Researcher: The target is a TetR family transcriptional regulator from Mycobacterium.

Target sequence: MSNVLDAISTEHRPVIEQELENRNPALFDELRRTEKPTNEQSDAVIDLLSDALMKTFGPDWVPNDYGLKIERAIDAYLETWPIYR

Starting nanobody, numbered sequentially along the chain: EVQLLESGGGEVQPGGSLRLSCAASGFSVERYSVSWYRQAPGKQREWVSTINFLGQISYAESVKGRFTISRDNAKNTLYLQMSSLRAEDTAVYYCARAKTVLFLGGDEDGVDVWGQGTLVTVKP

Modeller: The structures and binding effects discussed here are a prediction model's presumably reasonable guesses, and none is measured.

Researcher: Does changing the binder's leucine 54 to arginine leave it with less affinity than the starting design?

Modeller: Yes, far less is predicted. Leu54, in CDR2, rests against the target's Met54 and Phe57, whereas the arginine variant cannot be placed reliably. A charge probably suits that hydrophobic patch poorly. Leucine stays.

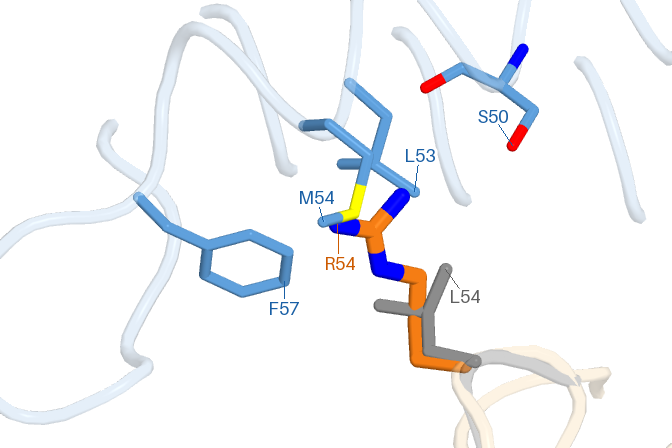
Leucine 54 to arginine, overlaid on the earlier pose, with the old side chain gray, the new one orange, and target Ser50, Leu53, Met54 and Phe57 blue. Dashes in these pictures mark polar contacts in a single prediction; the text follows the consensus of the predictions, so the two can differ.

Researcher: Would the phenylalanine 27 to alanine variant outcompete the starting design?

Modeller: Plausibly not; they are predicted to be evenly matched. Phe27, in CDR1, only grazes target Ile83 and Tyr84, and alanine still brushes Ile83. The ring seems to add little to the interface, but it stays.

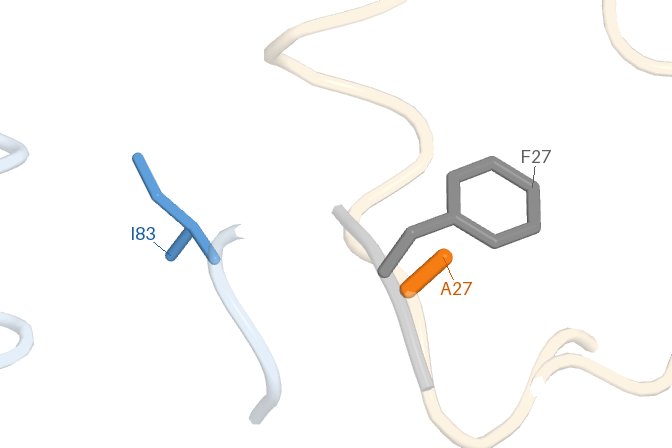
Phenylalanine 27 to alanine, beside target Ile83.

Researcher: Give a verdict on phenylalanine 53 to leucine: tighter, looser, or the same binding?

Modeller: Tighter, as modelled. The CDR2 phenylalanine meets target Ile46, Ser50 and Ile74, while leucine keeps only Ile74. Elsewhere, binder Ser28 gains packing against target Ile83 and framework Asn76 against target Arg85, though binder Glu30 nears the like-charged target Asp43. The smaller residue may let the binder settle better. This becomes the best design so far.

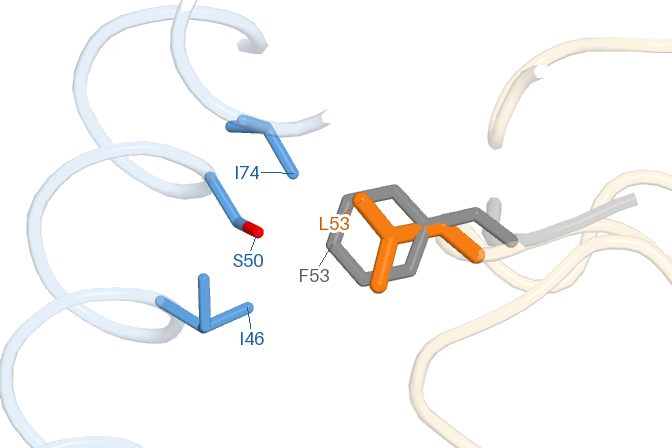
Phenylalanine 53 to leucine, with target Ile46, Ser50 and Ile74.

Researcher: What does tyrosine 32 to glutamine do to the binder's affinity?

Modeller: It raises predicted affinity greatly, and is carried forward. Tyr32, in CDR1, lies against target Leu78, which glutamine hardly reaches, and binder Glu30 is no longer close to target Asp43. The ring may be awkwardly bulky here, but the contacts do not fully explain so large a gain.

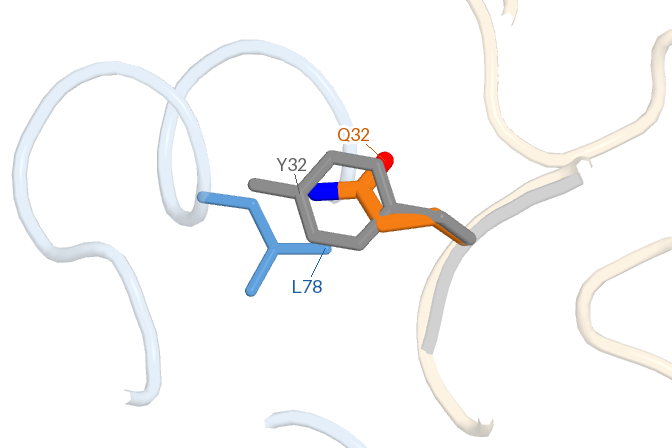
Tyrosine 32 to glutamine, beside target Leu78.

Researcher: Does the valine 101 to tryptophan variant retain less affinity than the best design so far?

Modeller: Yes, it is expected to retain much less. Val101, in CDR3, sits against target Ile74 while its backbone hydrogen-bonds to target Asp75. With tryptophan, no dependable binding arrangement emerges, perhaps because the large ring cannot fit so close to the helix. Valine stays.

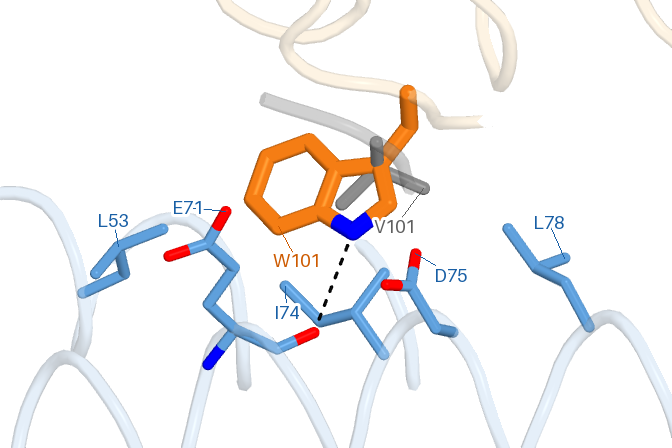
Valine 101 to tryptophan, with target Leu53, Glu71, Ile74, Asp75 and Leu78.

Researcher: Would the serine 28 to alanine variant outcompete the best design so far?

Modeller: Yes, the prediction suggests it would. Either residue at this CDR1 position contacts target Ile83 and Arg85 and forms a backbone-to-backbone hydrogen bond with Ile83, so the hydroxyl appears dispensable. Binder Arg31 also gains a hydrogen bond to the backbone of target Asp43, which may help. Ala28 joins Leu53 and Gln32 in the binder.

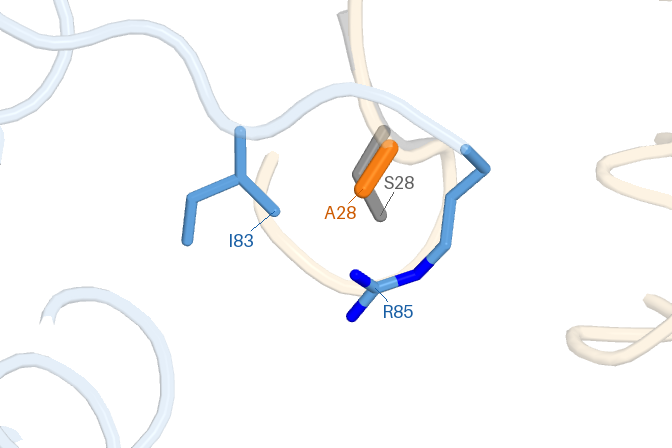
Serine 28 to alanine, with target Ile83 and Arg85.

Researcher: Is binding tighter, looser, or the same with arginine 31 to tyrosine?

Modeller: Far looser, by prediction. Arg31, in CDR1, forms salt bridges with target Asp43 and Asp47. Tyrosine hydrogen-bonds to both, keeps the contact with target Ile46 and adds Ile83, but these apparently cannot replace the charge pairing. Arginine stays.

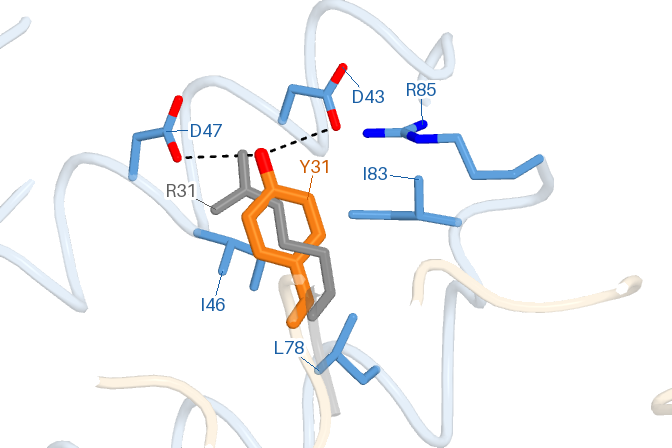
Arginine 31 to tyrosine, with target Asp43, Ile46, Asp47 and Ile83.

Researcher: What does phenylalanine 27 to methionine do to affinity?

Modeller: Nothing meaningful; computed affinity holds steady. Phenylalanine skims target Ile83, and methionine skims both Ile83 and Arg85. Neither engages much, which fits the tie, and Phe27 remains.

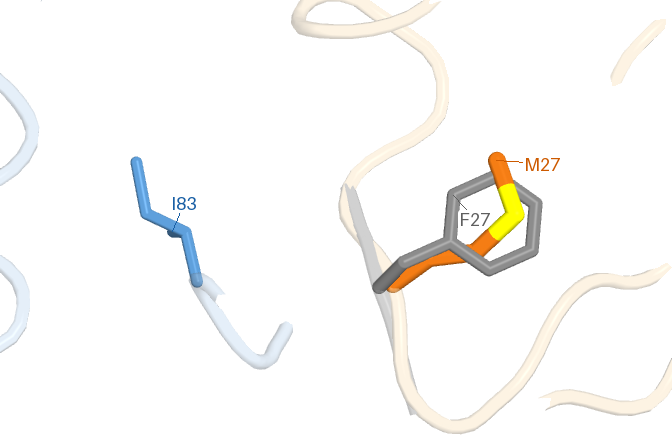
Phenylalanine 27 to methionine, beside target Ile83.

Researcher: Does the glutamate 30 to aspartate variant retain less affinity?

Modeller: No, it is predicted to retain about the same. The shorter CDR1 acid keeps the salt bridge to target Arg85, which seems to matter more than its no longer lying near target Asp43. Glu30 is kept.

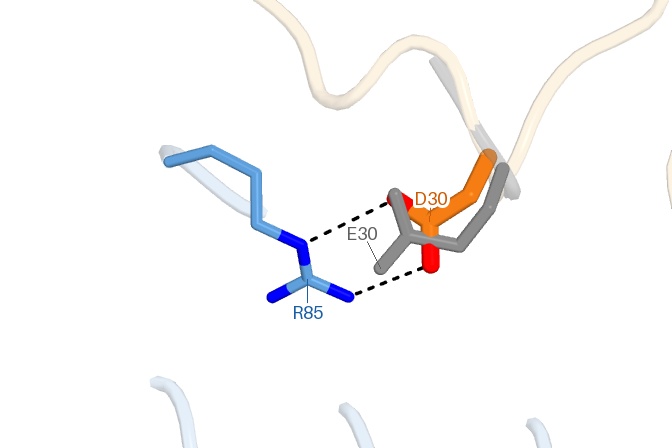
Glutamate 30 to aspartate, beside target Arg85.

Researcher: Would the leucine 54 to histidine variant outcompete the best design so far?

Modeller: No, it is expected to lose badly. Leucine here nestles against target Ser50, Leu53, Met54 and Phe57. Histidine keeps those neighbours and adds a hydrogen bond to Ser50, but burying a polar ring in this largely greasy patch probably costs more than the bond returns. Leucine stays.

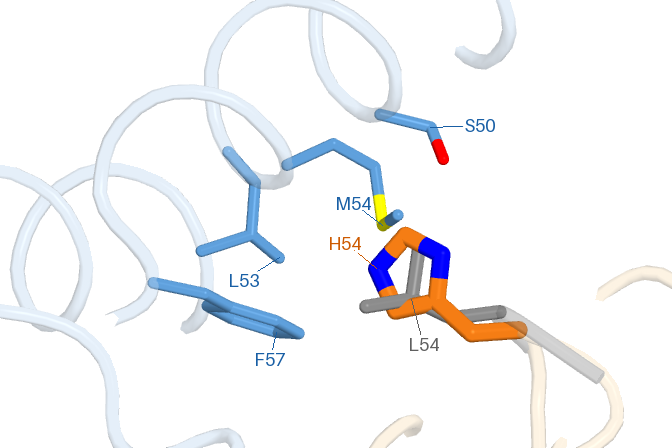
Leucine 54 to histidine, with target Ser50, Leu53, Met54 and Phe57.

Researcher: Your verdict on glutamate 30 to glutamine: tighter, looser, or the same?

Modeller: Looser in the prediction, so Glu30 stays. The neutral amide loses the salt bridge to target Arg85 and finds no lasting contact. Since aspartate is tolerated, negative charge seems more important here than length.

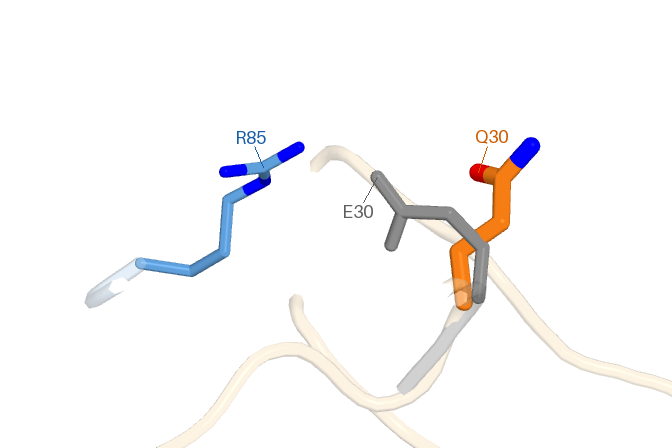
Glutamate 30 to glutamine, beside target Arg85.

Researcher: What does leucine 102 to tryptophan do to affinity?

Modeller: It sharply lowers modelled affinity. Leu102, in CDR3, lies against target Leu53 and Glu71. Tryptophan trades target Leu53 for Asp75, and the binder's own Leu53 loses contact with target Ile74. The extra bulk likely disrupts hydrophobic packing for both loops, and the change is dropped.

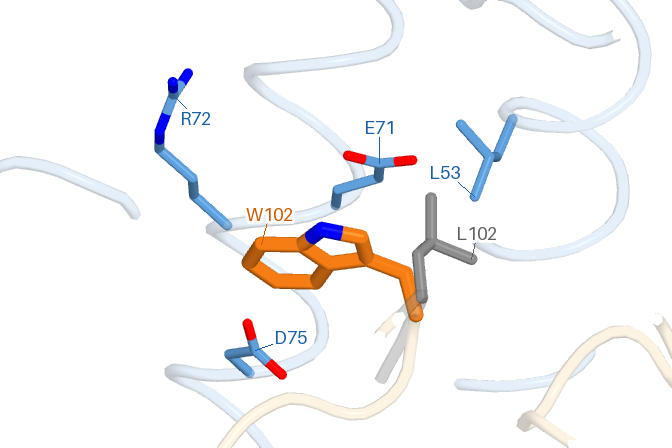
Leucine 102 to tryptophan, with target Leu53, Glu71, Arg72 and Asp75.

Researcher: Does the phenylalanine 27 to glutamine variant retain less affinity?

Modeller: Yes, less is predicted. Glutamine replaces a light touch on target Ile83 with packing against Pro82 and Tyr84. Meanwhile binder Leu53 shifts from target Ile74 to Ile46, binder Arg31 loses its bond to the backbone of target Asp43, and binder Asn76 leaves target Arg85. As alanine and methionine are tolerated, a polar residue may unsettle the loop. Phe27 stays.

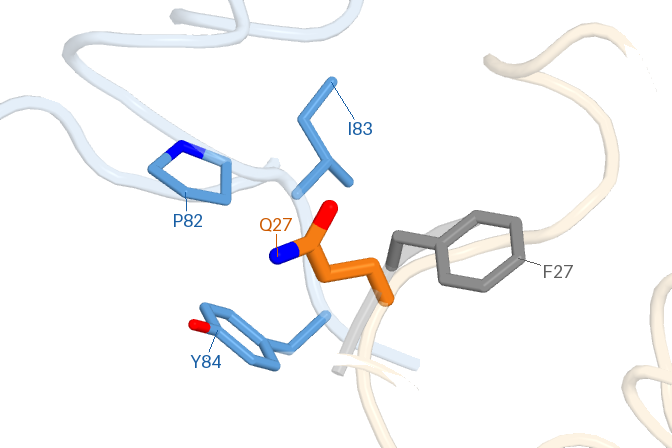
Phenylalanine 27 to glutamine, with target Pro82, Ile83 and Tyr84.

Researcher: Would the alanine 28 to aspartate variant outcompete the best design so far?

Modeller: No, it is predicted to lose by a wide margin. Aspartate keeps alanine's contacts and forms a salt bridge with target Arg85, but binder Glu30 loses its own bridge there. The new acid also sits near target Asp43, whose backbone bond with binder Arg31 disappears. It probably competes with one acid and repels the other, so Ala28 stays.

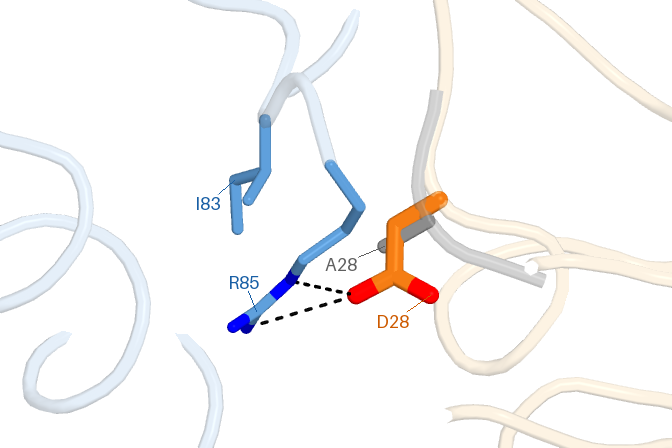
Alanine 28 to aspartate, with target Ile83 and Arg85.

Researcher: Tighter, looser, or the same for arginine 31 to histidine?

Modeller: Looser, as computed. Histidine hydrogen-bonds to target Asp43 and touches Ile46 and Ile83, while binder Gly26 gains a backbone bond with target Arg85. Both salt bridges are gone, however, and a shorter, mostly neutral side chain seems unable to compensate. Arg31 remains.

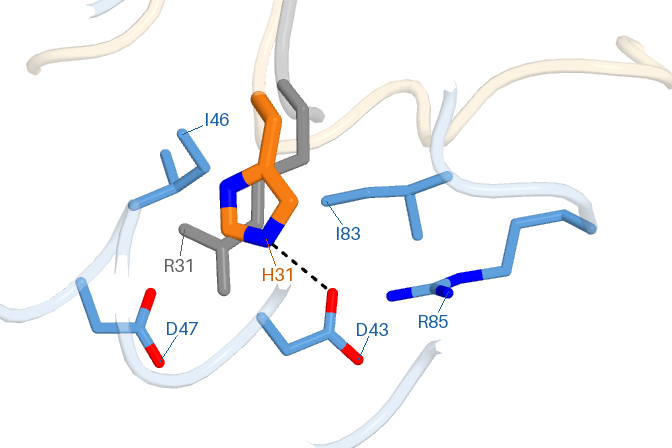
Arginine 31 to histidine, with target Asp43, Ile46, Asp47, Ile83 and Arg85.

Researcher: How does threonine 100 to valine affect affinity?

Modeller: It lowers predicted affinity. Thr100, in CDR3, rests against target Asp75, whereas valine only brushes Asp75 and Glu71. The two are similar in size, so threonine's hydroxyl probably suits this acidic surface better than a methyl group. Threonine stays.

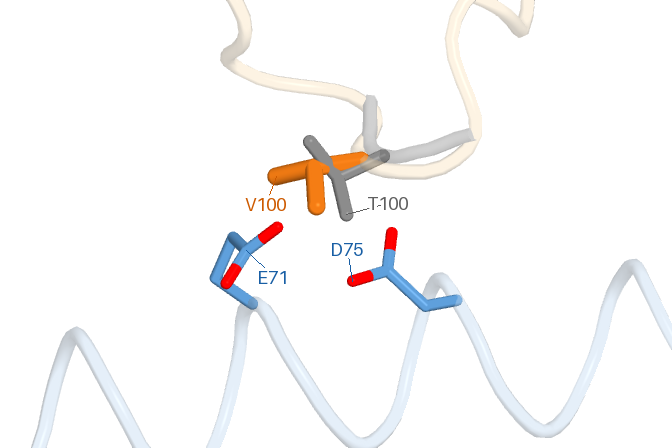
Threonine 100 to valine, with target Glu71 and Asp75.

Researcher: Does the glutamine 32 to tyrosine variant retain less affinity than the best design so far?

Modeller: Yes, it is expected to retain less. Restoring tyrosine turns a faint contact with target Leu78 back into packing, so the contacts alone do not explain the loss. It does agree with the earlier comparison at this position, and Gln32 stays.

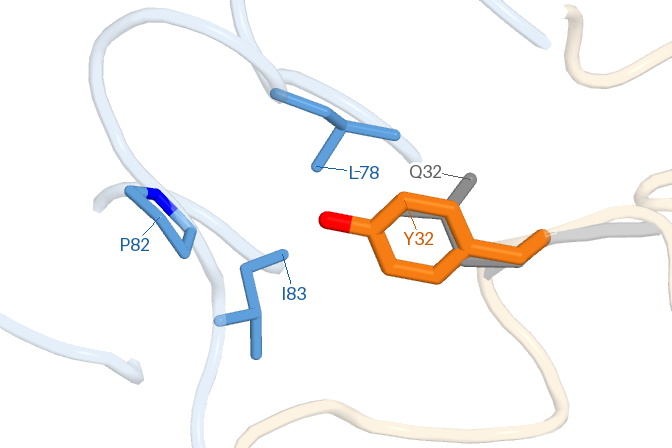
Glutamine 32 to tyrosine, with target Leu78, Pro82 and Ile83.

Researcher: Would the arginine 31 to glycine variant win a competition with the best design so far?

Modeller: No, it is predicted to fall far behind. Glycine removes the side chain that pairs with target Asp43 and Asp47 and leans on Ile46, and it may also loosen the loop. The variant's position on the target is too uncertain to assign contacts. Arginine is kept.

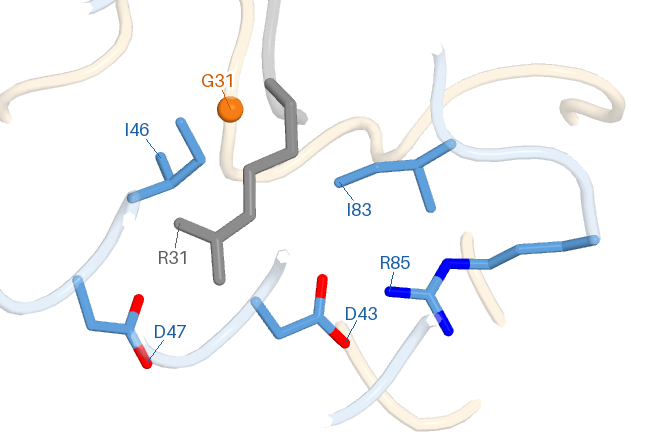
Arginine 31 to glycine, with target Asp43, Ile46 and Asp47.

Researcher: Give a verdict on arginine 31 to methionine: tighter, looser, or the same?

Modeller: Much looser, as modelled. Methionine lies against target Asp43, Ile46 and Ile83, but makes neither arginine's salt bridges nor its hydrogen bond. Length and packing without positive charge appear insufficient, so Arg31 stays.

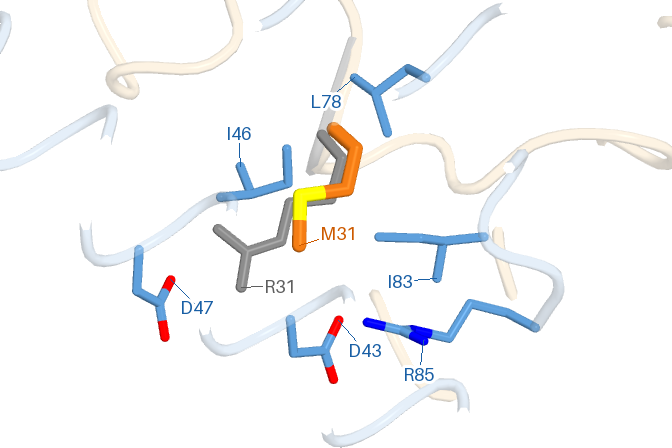
Arginine 31 to methionine, with target Asp43, Ile46, Asp47 and Ile83.

Researcher: Which design is best overall?

Modeller: The one combining phenylalanine 53 to leucine, tyrosine 32 to glutamine and serine 28 to alanine. It is predicted to bind far better than the start, with a confidently modelled interface.

Its sequence is: EVQLLESGGGEVQPGGSLRLSCAASGFAVERQSVSWYRQAPGKQREWVSTINLLGQISYAESVKGRFTISRDNAKNTLYLQMSSLRAEDTAVYYCARAKTVLFLGGDEDGVDVWGQGTLVTVKP

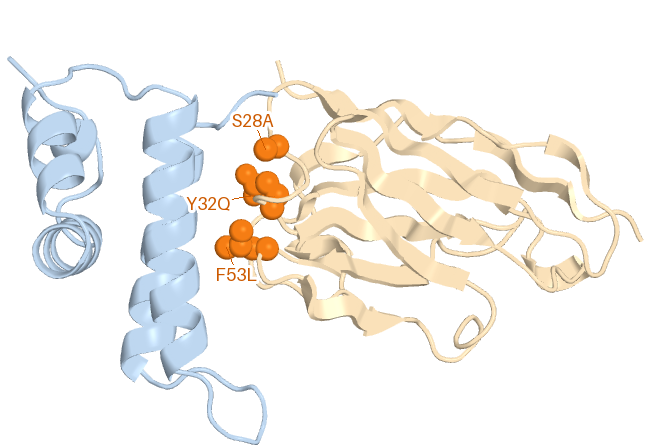
The whole final complex, with the target pale blue, the binder pale orange and the side chains that differ from the start as orange spheres.

Researcher: What does this target want from a binder?

Modeller: In CDR1, the predictions favor well-placed charges: Arg31 for target Asp43 and Asp47, and either acid at position 30 for target Arg85. Nearby they prefer alanine at 28, its backbone bonded to target Ile83, and glutamine over tyrosine at 32. Binder position 27 accepts phenylalanine, methionine or alanine, but does less well with glutamine.

Along the target's helices they favor moderately sized hydrophobic side chains: binder Leu53 and Val101 against target Ile74, binder Leu54 against the patch around target Met54 and Phe57, and binder Leu102 against target Leu53. The binder's polar Thr100 is preferred beside target Asp75.

They argue against tryptophan at binder position 101 or 102, a charged or polar residue at 54, an acid at 28, and removing the charge at 30 or 31.